# Antibody Fv design against the Bacillota ribosomal processing cysteine protease Prp

Target, Prp: MIEIILYKRVAGNVGFCVSGHAGFEETGKDIVCASVSVLAINTVNAIKSFTDDRFSLQYDEDGKIDMMMKATLSPTSQVLLDTFELGMTSIYEEYGHDYINIKIEEV

Starting Fv, numbered sequentially along each chain: VH: EVQLVESGGGLVQPGGSLRLSCAASGFTFSDSYMSWVRQAPGKGLEWVSLILSGGTTFYADSVKGRFIISRDNSKNTLYLQMNSLRAEDTAVYYCARFILPYGFIVWGQGTTVTVSS VL: DIQLTQSPSFLSASVGDRVTITCRASQGILFNLAWYQQKPGKAPKLLIYGADMLRSGVPSRFSGSGSGTEFKLTISSLQPEDFATYYCQQGFFFGPFTFGQGTRLEIK

Computed backbone of the complex, before any changes:
Amino acid sequence: MIEIILYKRVAGNVGFCVSGHAGFEETGKDIVCASVSVLAINTVNAIKSFTDDRFSLQYDEDGKIDMMMKATLSPTSQVLLDTFELGMTSIYEEYGHDYINIKIEEV
Amino acid sequence: EVQLVESGGGLVQPGGSLRLSCAASGFTFSDSYMSWVRQAPGKGLEWVSLILSGGTTFYADSVKGRFIISRDNSKNTLYLQMNSLRAEDTAVYYCARFILPYGFIVWGQGTTVTVSS
Amino acid sequence: DIQLTQSPSFLSASVGDRVTITCRASQGILFNLAWYQQKPGKAPKLLIYGADMLRSGVPSRFSGSGSGTEFKLTISSLQPEDFATYYCQQGFFFGPFTFGQGTRLEIK
Repeated sequence: MIEIILYKRVAGNVGFCVSGHAGFEETGKDIVCASVSVLAINTVNAIKSFTDDRFSLQYDEDGKIDMMMKATLSPTSQVLLDTFELGMTSIYEEYGHDYINIKIEEV
Repeated sequence: EVQLVESGGGLVQPGGSLRLSCAASGFTFSDSYMSWVRQAPGKGLEWVSLILSGGTTFYADSVKGRFIISRDNSKNTLYLQMNSLRAEDTAVYYCARFILPYGFIVWGQGTTVTVSS
Repeated sequence: DIQLTQSPSFLSASVGDRVTITCRASQGILFNLAWYQQKPGKAPKLLIYGADMLRSGVPSRFSGSGSGTEFKLTISSLQPEDFATYYCQQGFFFGPFTFGQGTRLEIK
């Protein structure tokens, strides 16, 4: 099971955690797991490229990606995190009901 | 301990075929992405191919149509079938574990393929 | 295809020196750059990923910097075990991946 946690405060998204390995042995399903990882990494890279916002970031050697904004977000970071949520929701709805879990964690 | 052990290298004539194997241990192989990377004698590194956990494959243009990456998750083994071999395929072939965002995080010690008349 | 060009191709230095190796990409690659160390007869070893993230267990004298098209690997105080060939590598998704031509670092 791929676990996706959206970190939220009152004003909206402030980060995410992607983790888990569901043993996708079916061709076509392994792309779903890869897509989640790629979108997570792209969101981190976009925040780094387009903003000066500060955040914490942890990767591990099992493929975990854990990111949280440290302060008030710029409008650009807000849009980027909302775009990440949109992408995760779209993948979940289309391909991954049996393999992907999305949770909201208020922080 | 994570280990990757390549085998199946040898001397082969141009136009011939060879199959490489990589035995994996110390991690859940069926969850992994695996890759082959090669290094010609005295040269730099060249990516060859990548396979995802369920068998989706990607290839460098230089080998596309000639090489076939595959995996057997029940045996924790990665394969590279090399067909229509050319002199420029002469290299040490490394098996590697691929993890985003790290890249090629764990490497075997390599197996040598020599393509020569 | 994205080409990576390392400079210098060869570097001679003494123990204790500060060393910098540059990798330039033919087009922008954001932060999608890794650095590897390879000693003769050995497999490469990942040092740095994401341009500036040090892999666990790699000595803190190694650091990476840069984004877009120009990246640097710095060794702040060269040790005897650091004499090796260093490669940069790019690739964001599932390829194609490319490596720089390598920088050979030798004892002076």

All structures and binding outcomes here are computational predictions, and none has been measured.

## CDR-H3 and CDR-H2

The first design makes the heavy-chain substitution Y102L in CDR-H3, where the tyrosine lies against target Y59, D60 and E61 and hydrogen-bonds to the Y59 backbone. The predicted outcome is an improvement in binding, so L102 is carried forward. Leucine keeps only the E61 contact. A smaller side chain may fit this edge more comfortably, though the contacts alone don't explain the gain.

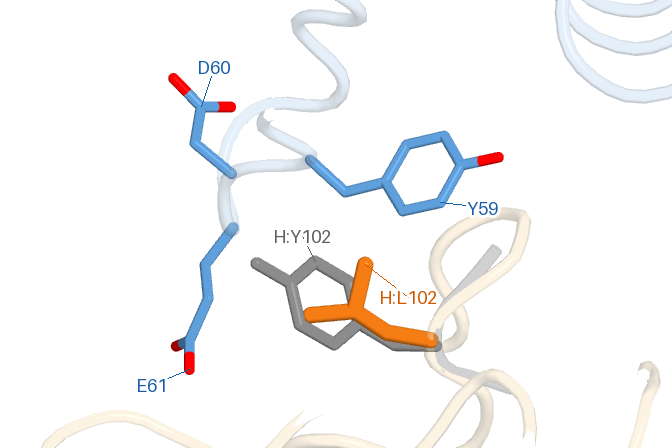
Heavy-chain Y102L beside target Y59, D60 and E61, with the old side chain gray, the new one orange and target residues blue. Here and below, any dashes link polar atoms that lie close in one sampled model; the text follows the consensus of the predictions, so the two can differ.

Heavy-chain L52H replaces a CDR-H2 leucine resting against target D30 and I31. Its predicted affinity comes out far behind the best design so far. Histidine hydrogen-bonds to D30, and heavy-chain S30 reaches target E25, but heavy-chain G55 and T56 lose their bonds to D30. The polar ring probably disrupts a network worth more than the bond it adds.

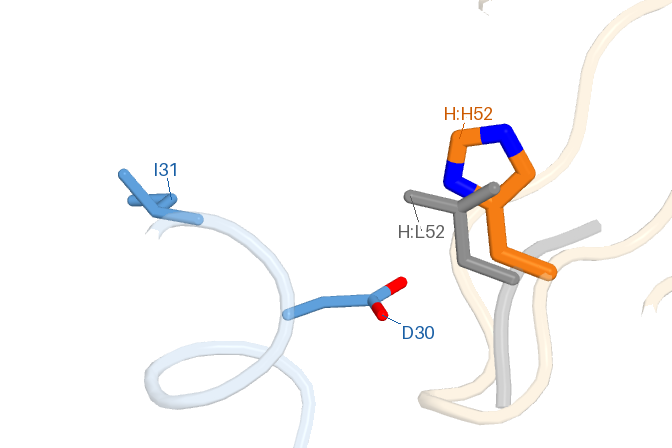
Heavy-chain L52H with target D30 and I31.

Next, heavy-chain I99V and L100M go in together. I99 only grazes target D60, E61 and G63, and L100 is similarly loose against helix residues S37, V38 and I41. The pair raises predicted binding, and both are kept. V99 settles against E61, M100 lies along those helix residues, and heavy-chain R97 gains a salt bridge to target D62. Flexible methionine may follow the helix better than branched leucine, but neither substitution can be credited alone.

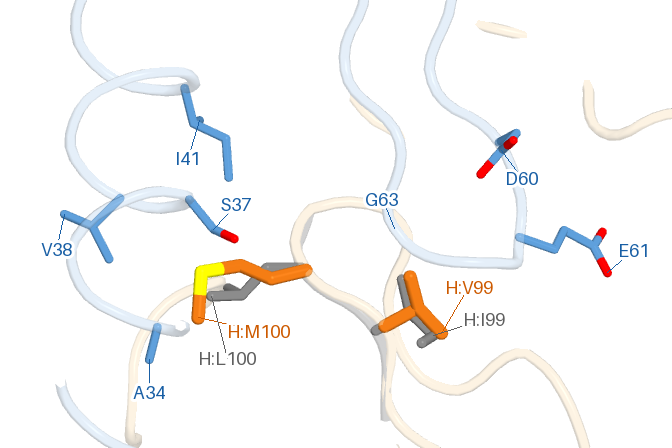
Heavy-chain I99V and L100M near target S37, V38, I41, D60, E61 and G63.

Heavy-chain T56S trims a residue that hydrogen-bonds to target D30 through both backbone and side chain. This seems to leave modelled complex formation unaffected, and T56 stays. Serine keeps those bonds, adds one to the target G28 backbone and touches I31, while heavy-chain Y33 loses its bond to target A34. The shared hydroxyl probably matters more than threonine's methyl.

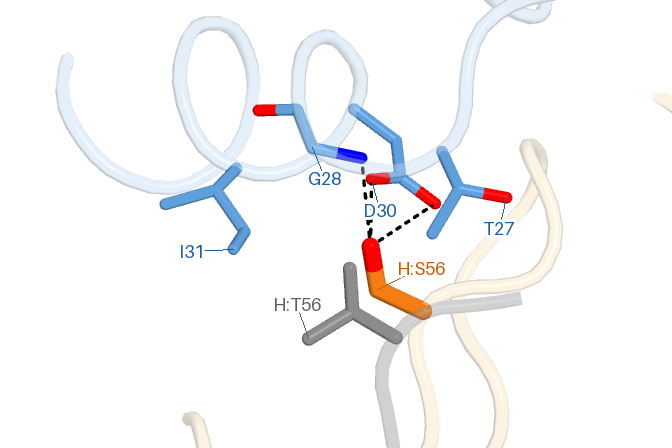
Heavy-chain T56S with target T27, G28, D30 and I31.

## The light-chain framework and CDR-H1

Light-chain Y49L changes a framework tyrosine that sits against target Y59. The binder is expected to lose affinity relative to the best design so far. Leucine still reaches Y59, but heavy-chain V99 loses contact with target E61. A broad aromatic ring likely supports this patch better than an aliphatic group.

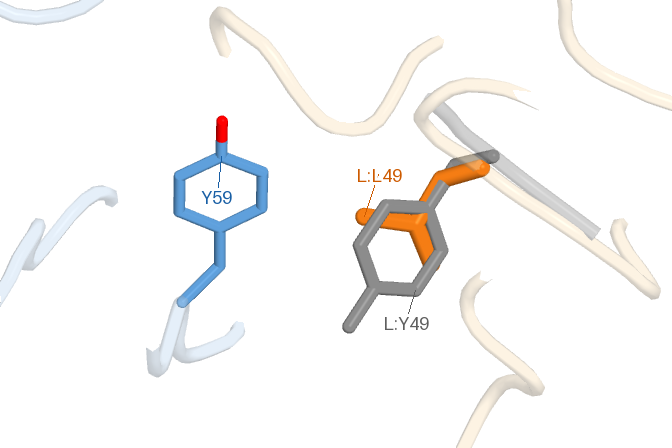
Light-chain Y49L with target Y59.

Heavy-chain S30V and Y33H are combined in CDR-H1. S30 has no stable target contact at this stage, whereas Y33 hydrogen-bonds to the backbone of target A34. The variant is a weaker predicted binder than the best design so far. Neither new residue holds a contact. Histidine may be too short to reach A34, although valine could share the blame.

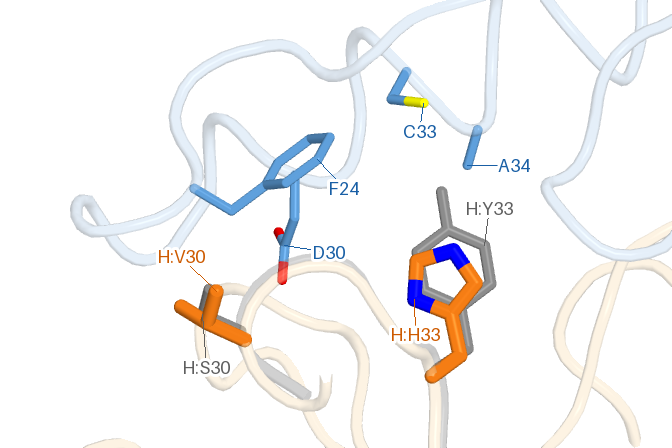
Heavy-chain S30V and Y33H near target F24, D30, C33 and A34.

Heavy-chain S30L puts a larger hydrophobic residue in place of that same unengaged serine. The prediction is no change in binding, and S30 stays. Leucine touches target G23 and light-chain F92 meets target I41, but the bonds from heavy-chain Y33 to target A34 and heavy-chain R97 to target D62 disappear. The gains and losses may cancel.

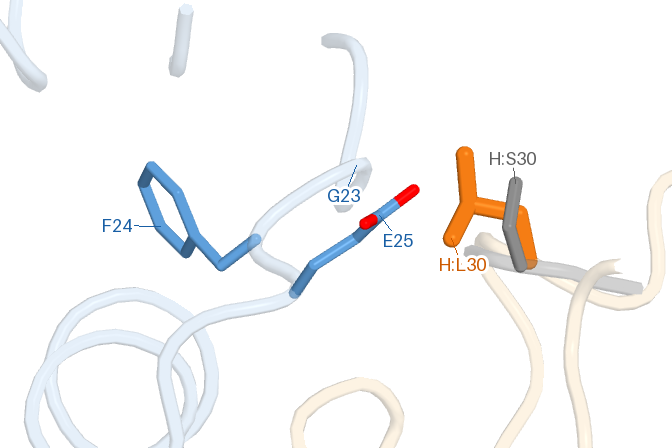
Heavy-chain S30L with target G23, F24 and E25.

## Around target V38, I41 and K48

Heavy-chain P101F comes with light-chain D52E. The proline touches target I41 and Y59, and the aspartate only brushes target K48. Computed affinity falls behind the best design so far. E52 forms a salt bridge with K48 and F101 keeps proline's partners. However, heavy-chain V99, heavy-chain M100 and light-chain M53 lose target E61, I41 and Y59 respectively, with M100 shifting toward A34. The bulky ring may crowd its neighbors, though this design doesn't isolate it.

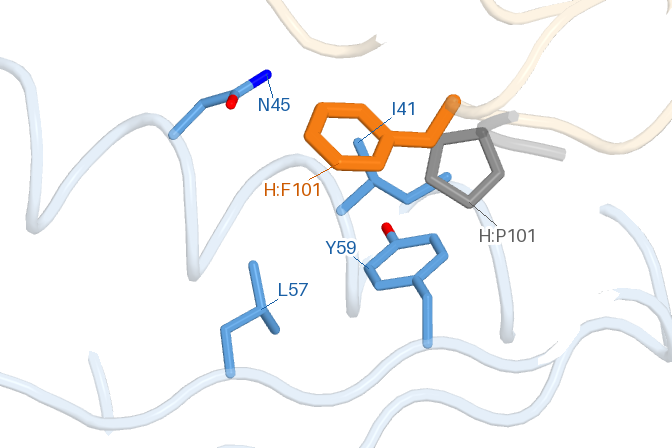
Heavy-chain P101F with target I41, N45, L57 and Y59.

Light-chain F93Y adds a hydroxyl to a CDR-L3 ring that contacts target V38. Here predicted binding rises, and Y93 joins the best design so far. Tyrosine touches both V38 and I41, while light-chain F92 gains I41 and light-chain F94 gains V38. No new hydrogen bond appears, so the benefit probably comes from the aromatic cluster seating better on the hydrophobic helix face.

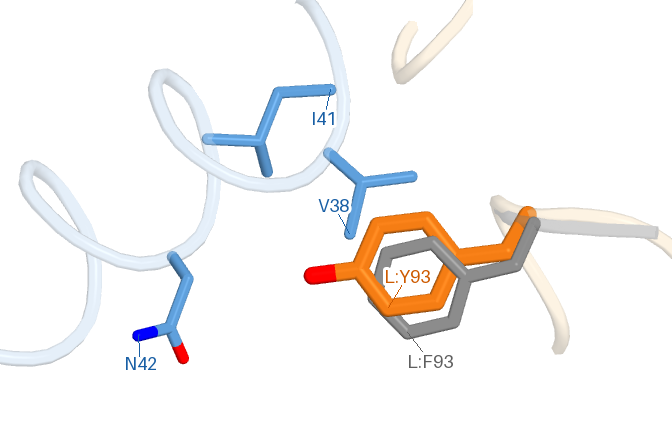
Light-chain F93Y with target V38, I41 and N42.

## Target A34 and Y59

Heavy-chain Y33F removes the hydroxyl that bonds to the target A34 backbone. In the model, this seems to disfavor complex formation relative to the best design so far. Phenylalanine still touches A34 but cannot hydrogen-bond, and light-chain F94 loses target V38. The hydroxyl likely helps, although earlier designs lost that bond without a net penalty.

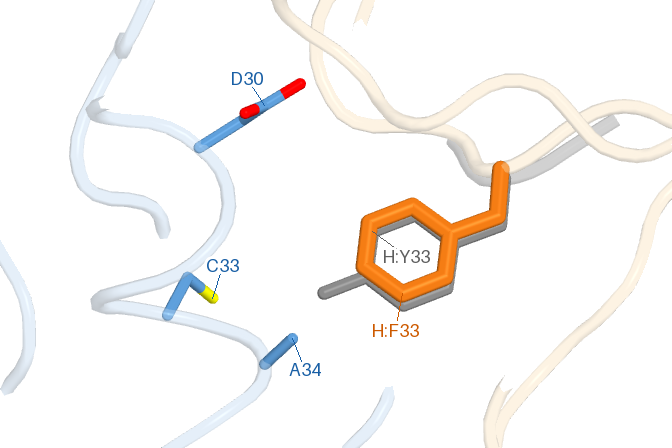
Heavy-chain Y33F with target D30, C33 and A34.

Light-chain Y49I again replaces the tyrosine lying against target Y59. A large loss in affinity is predicted relative to the best design so far. Isoleucine makes no lasting target contact. Branching close to the backbone may stop it reaching as leucine did, and both results point to a preference for the ring.

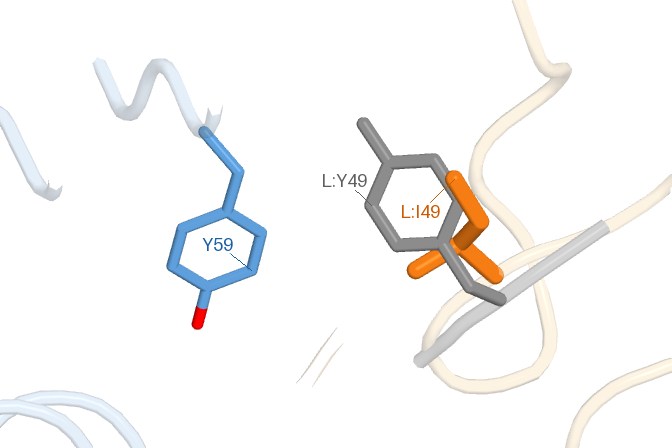
Light-chain Y49I with target Y59.

Heavy-chain P101A is paired with light-chain M53L. The proline contacts target I41 and Y59, and the methionine spans target L57 and Y59. The variant is modelled as equivalent to the best design so far and is not kept. Alanine retains proline's partners, while leucine holds only Y59. Heavy-chain M100 gains target A34 and heavy-chain V99 loses target E61. A small side chain seems sufficient at heavy-chain 101, at least in this pairing.

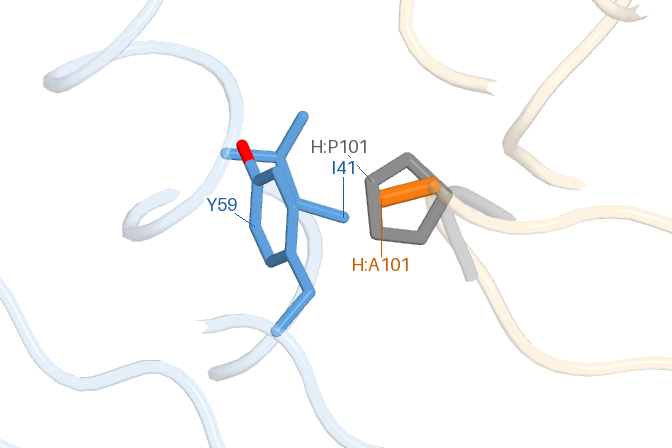
Heavy-chain P101A with target I41 and Y59.

## The target loop leading into D30

Heavy-chain S53G and G55S are made together. S53 only skims target F24, E25 and D30, while the G55 backbone hydrogen-bonds to D30. No change in binding is predicted, so neither is adopted. G53 remains marginal and S55 keeps the backbone bond, though heavy-chain G54 loses a bond to target T27. The turn seems to work largely through its main chain.

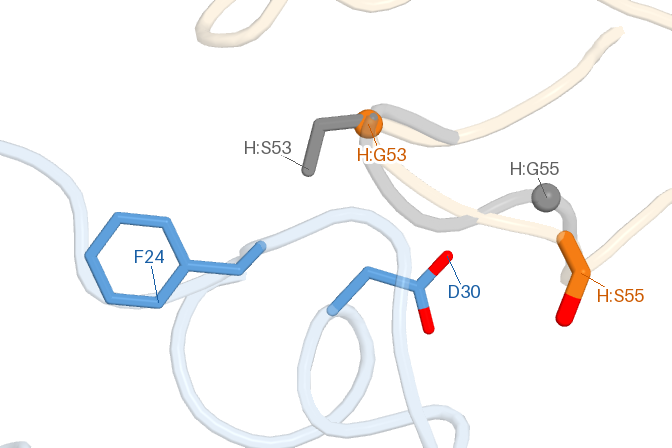
Heavy-chain S53G and G55S with target F24 and D30.

Heavy-chain G54K is combined with the heavy-chain reversion L102Y. The G54 backbone bonds to target T27 and D30, and L102 now touches target Y59 and E61. Predicted affinity comes out far behind the best design so far. K54 leans on D30 and keeps some bonds but loses the backbone-to-backbone link with T27. Y102 regains its original contacts, and light-chain Y93 loses target I41. Tyrosine was already the poorer choice at 102, and lysine may add strain in a turn suited to glycine.

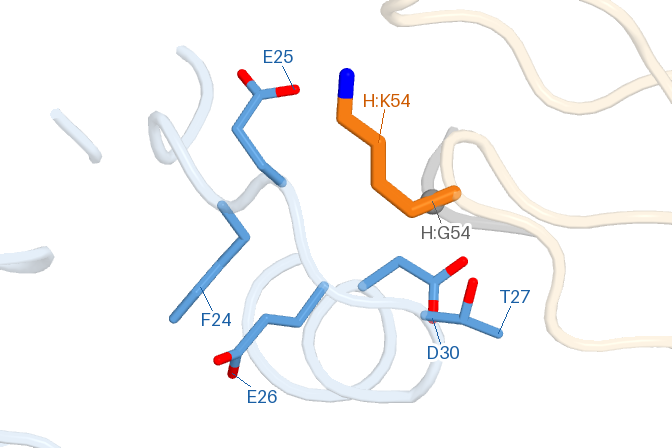
Heavy-chain G54K with target F24, E25, E26, T27 and D30.

## CDR-L1 and the heavy-chain loops

Light-chain L30V shortens a CDR-L1 residue with only glancing contact to target N45 and S49. This keeps predicted binding steady, and L30 stays. Valine is just as loosely engaged, suggesting that this position contributes little.

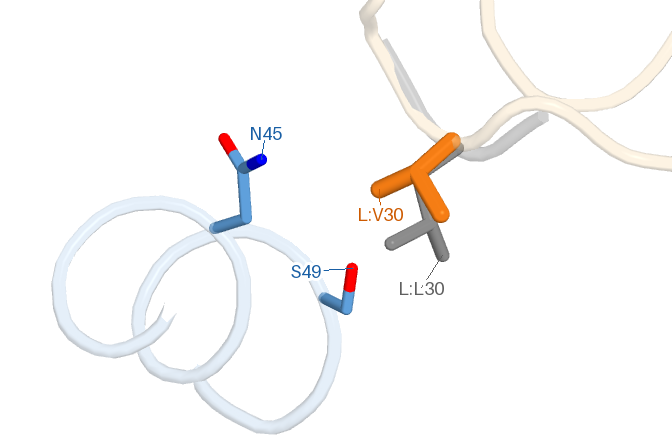
Light-chain L30V with target N45 and S49.

Heavy-chain Y33A and G54S alter the tyrosine bonded to target A34 and the glycine bonded to target T27 and D30. The pair seems to strongly disfavor modelled complex formation relative to the best design so far. The complex cannot be placed reliably, so its contacts are unknown. Disturbing both anchors at once is a plausible but unconfirmed cause.

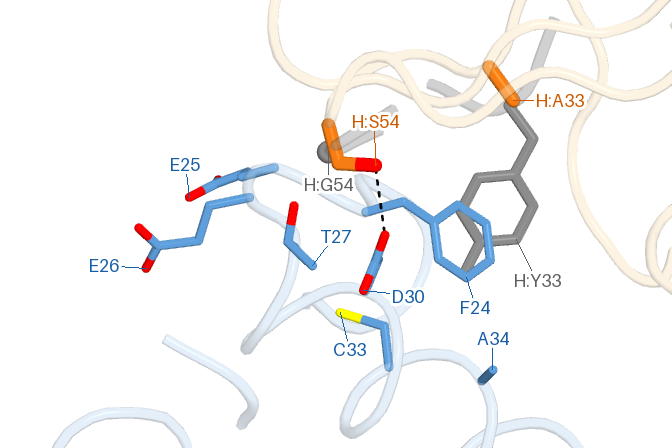
Heavy-chain Y33A and G54S near target F24, T27, D30 and A34.

Heavy-chain S30D accompanies heavy-chain L102W. By now S30 hydrogen-bonds to target E25, and L102 rests against target Y59 and E61. The binder is expected to lose affinity relative to the best design so far. The new aspartate sits near the like-charged E25. Tryptophan covers Y59 through E61 and bonds to the D60 backbone, but heavy-chain T56, heavy-chain V99 and light-chain Y93 lose target I31, E61 and I41 respectively. Repulsion, bulk or both could be responsible.

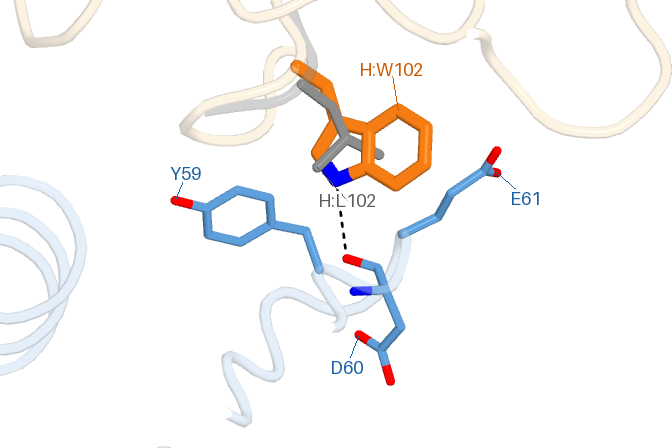
Heavy-chain L102W with target Y59, D60 and E61.

## What the predictions favor

The best design overall carries heavy-chain I99V, L100M and Y102L plus light-chain F93Y. It is predicted to bind far better than the starting Fv, with moderate confidence in the interface.

Final Fv: VH: EVQLVESGGGLVQPGGSLRLSCAASGFTFSDSYMSWVRQAPGKGLEWVSLILSGGTTFYADSVKGRFIISRDNSKNTLYLQMNSLRAEDTAVYYCARFVMPLGFIVWGQGTTVTVSS VL: DIQLTQSPSFLSASVGDRVTITCRASQGILFNLAWYQQKPGKAPKLLIYGADMLRSGVPSRFSGSGSGTEFKLTISSLQPEDFATYYCQQGFYFGPFTFGQGTRLEIK

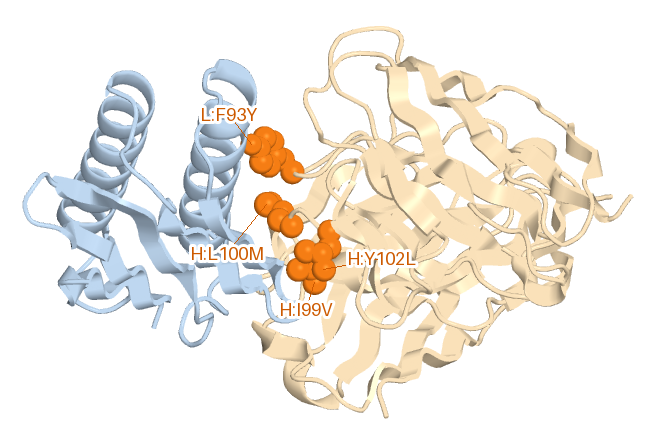
The final complex, with the target pale blue, the binder pale orange and side chains that differ from the start as orange spheres.

On the target helix bearing A34, V38 and I41, the predictions favor hydrophobic cover from heavy-chain M100 and light-chain F92, Y93 and F94, with heavy-chain Y33 offering a hydroxyl to the A34 backbone. Around target T27 and D30, they favor an intact CDR-H2 network, with leucine at heavy-chain 52, probably glycine at 54, and threonine or serine at 56.

Along target Y59 to D62, the favored arrangement is tyrosine at light-chain 49 and modest nonpolar side chains at heavy-chain 99, 101 and 102. Heavy-chain R97 and light-chain R55 supply positive charge for target D62 and E61, respectively, though neither is varied here.

Avoid histidine at heavy-chain 52, aliphatic replacements for light-chain Y49 and loss of the heavy-chain Y33 hydroxyl. Paired substitutions also argue, less directly, against large rings at heavy-chain 101 or 102 and an acid facing target E25. An added hydrogen bond or salt bridge does not reliably improve predicted binding when neighboring contacts are lost.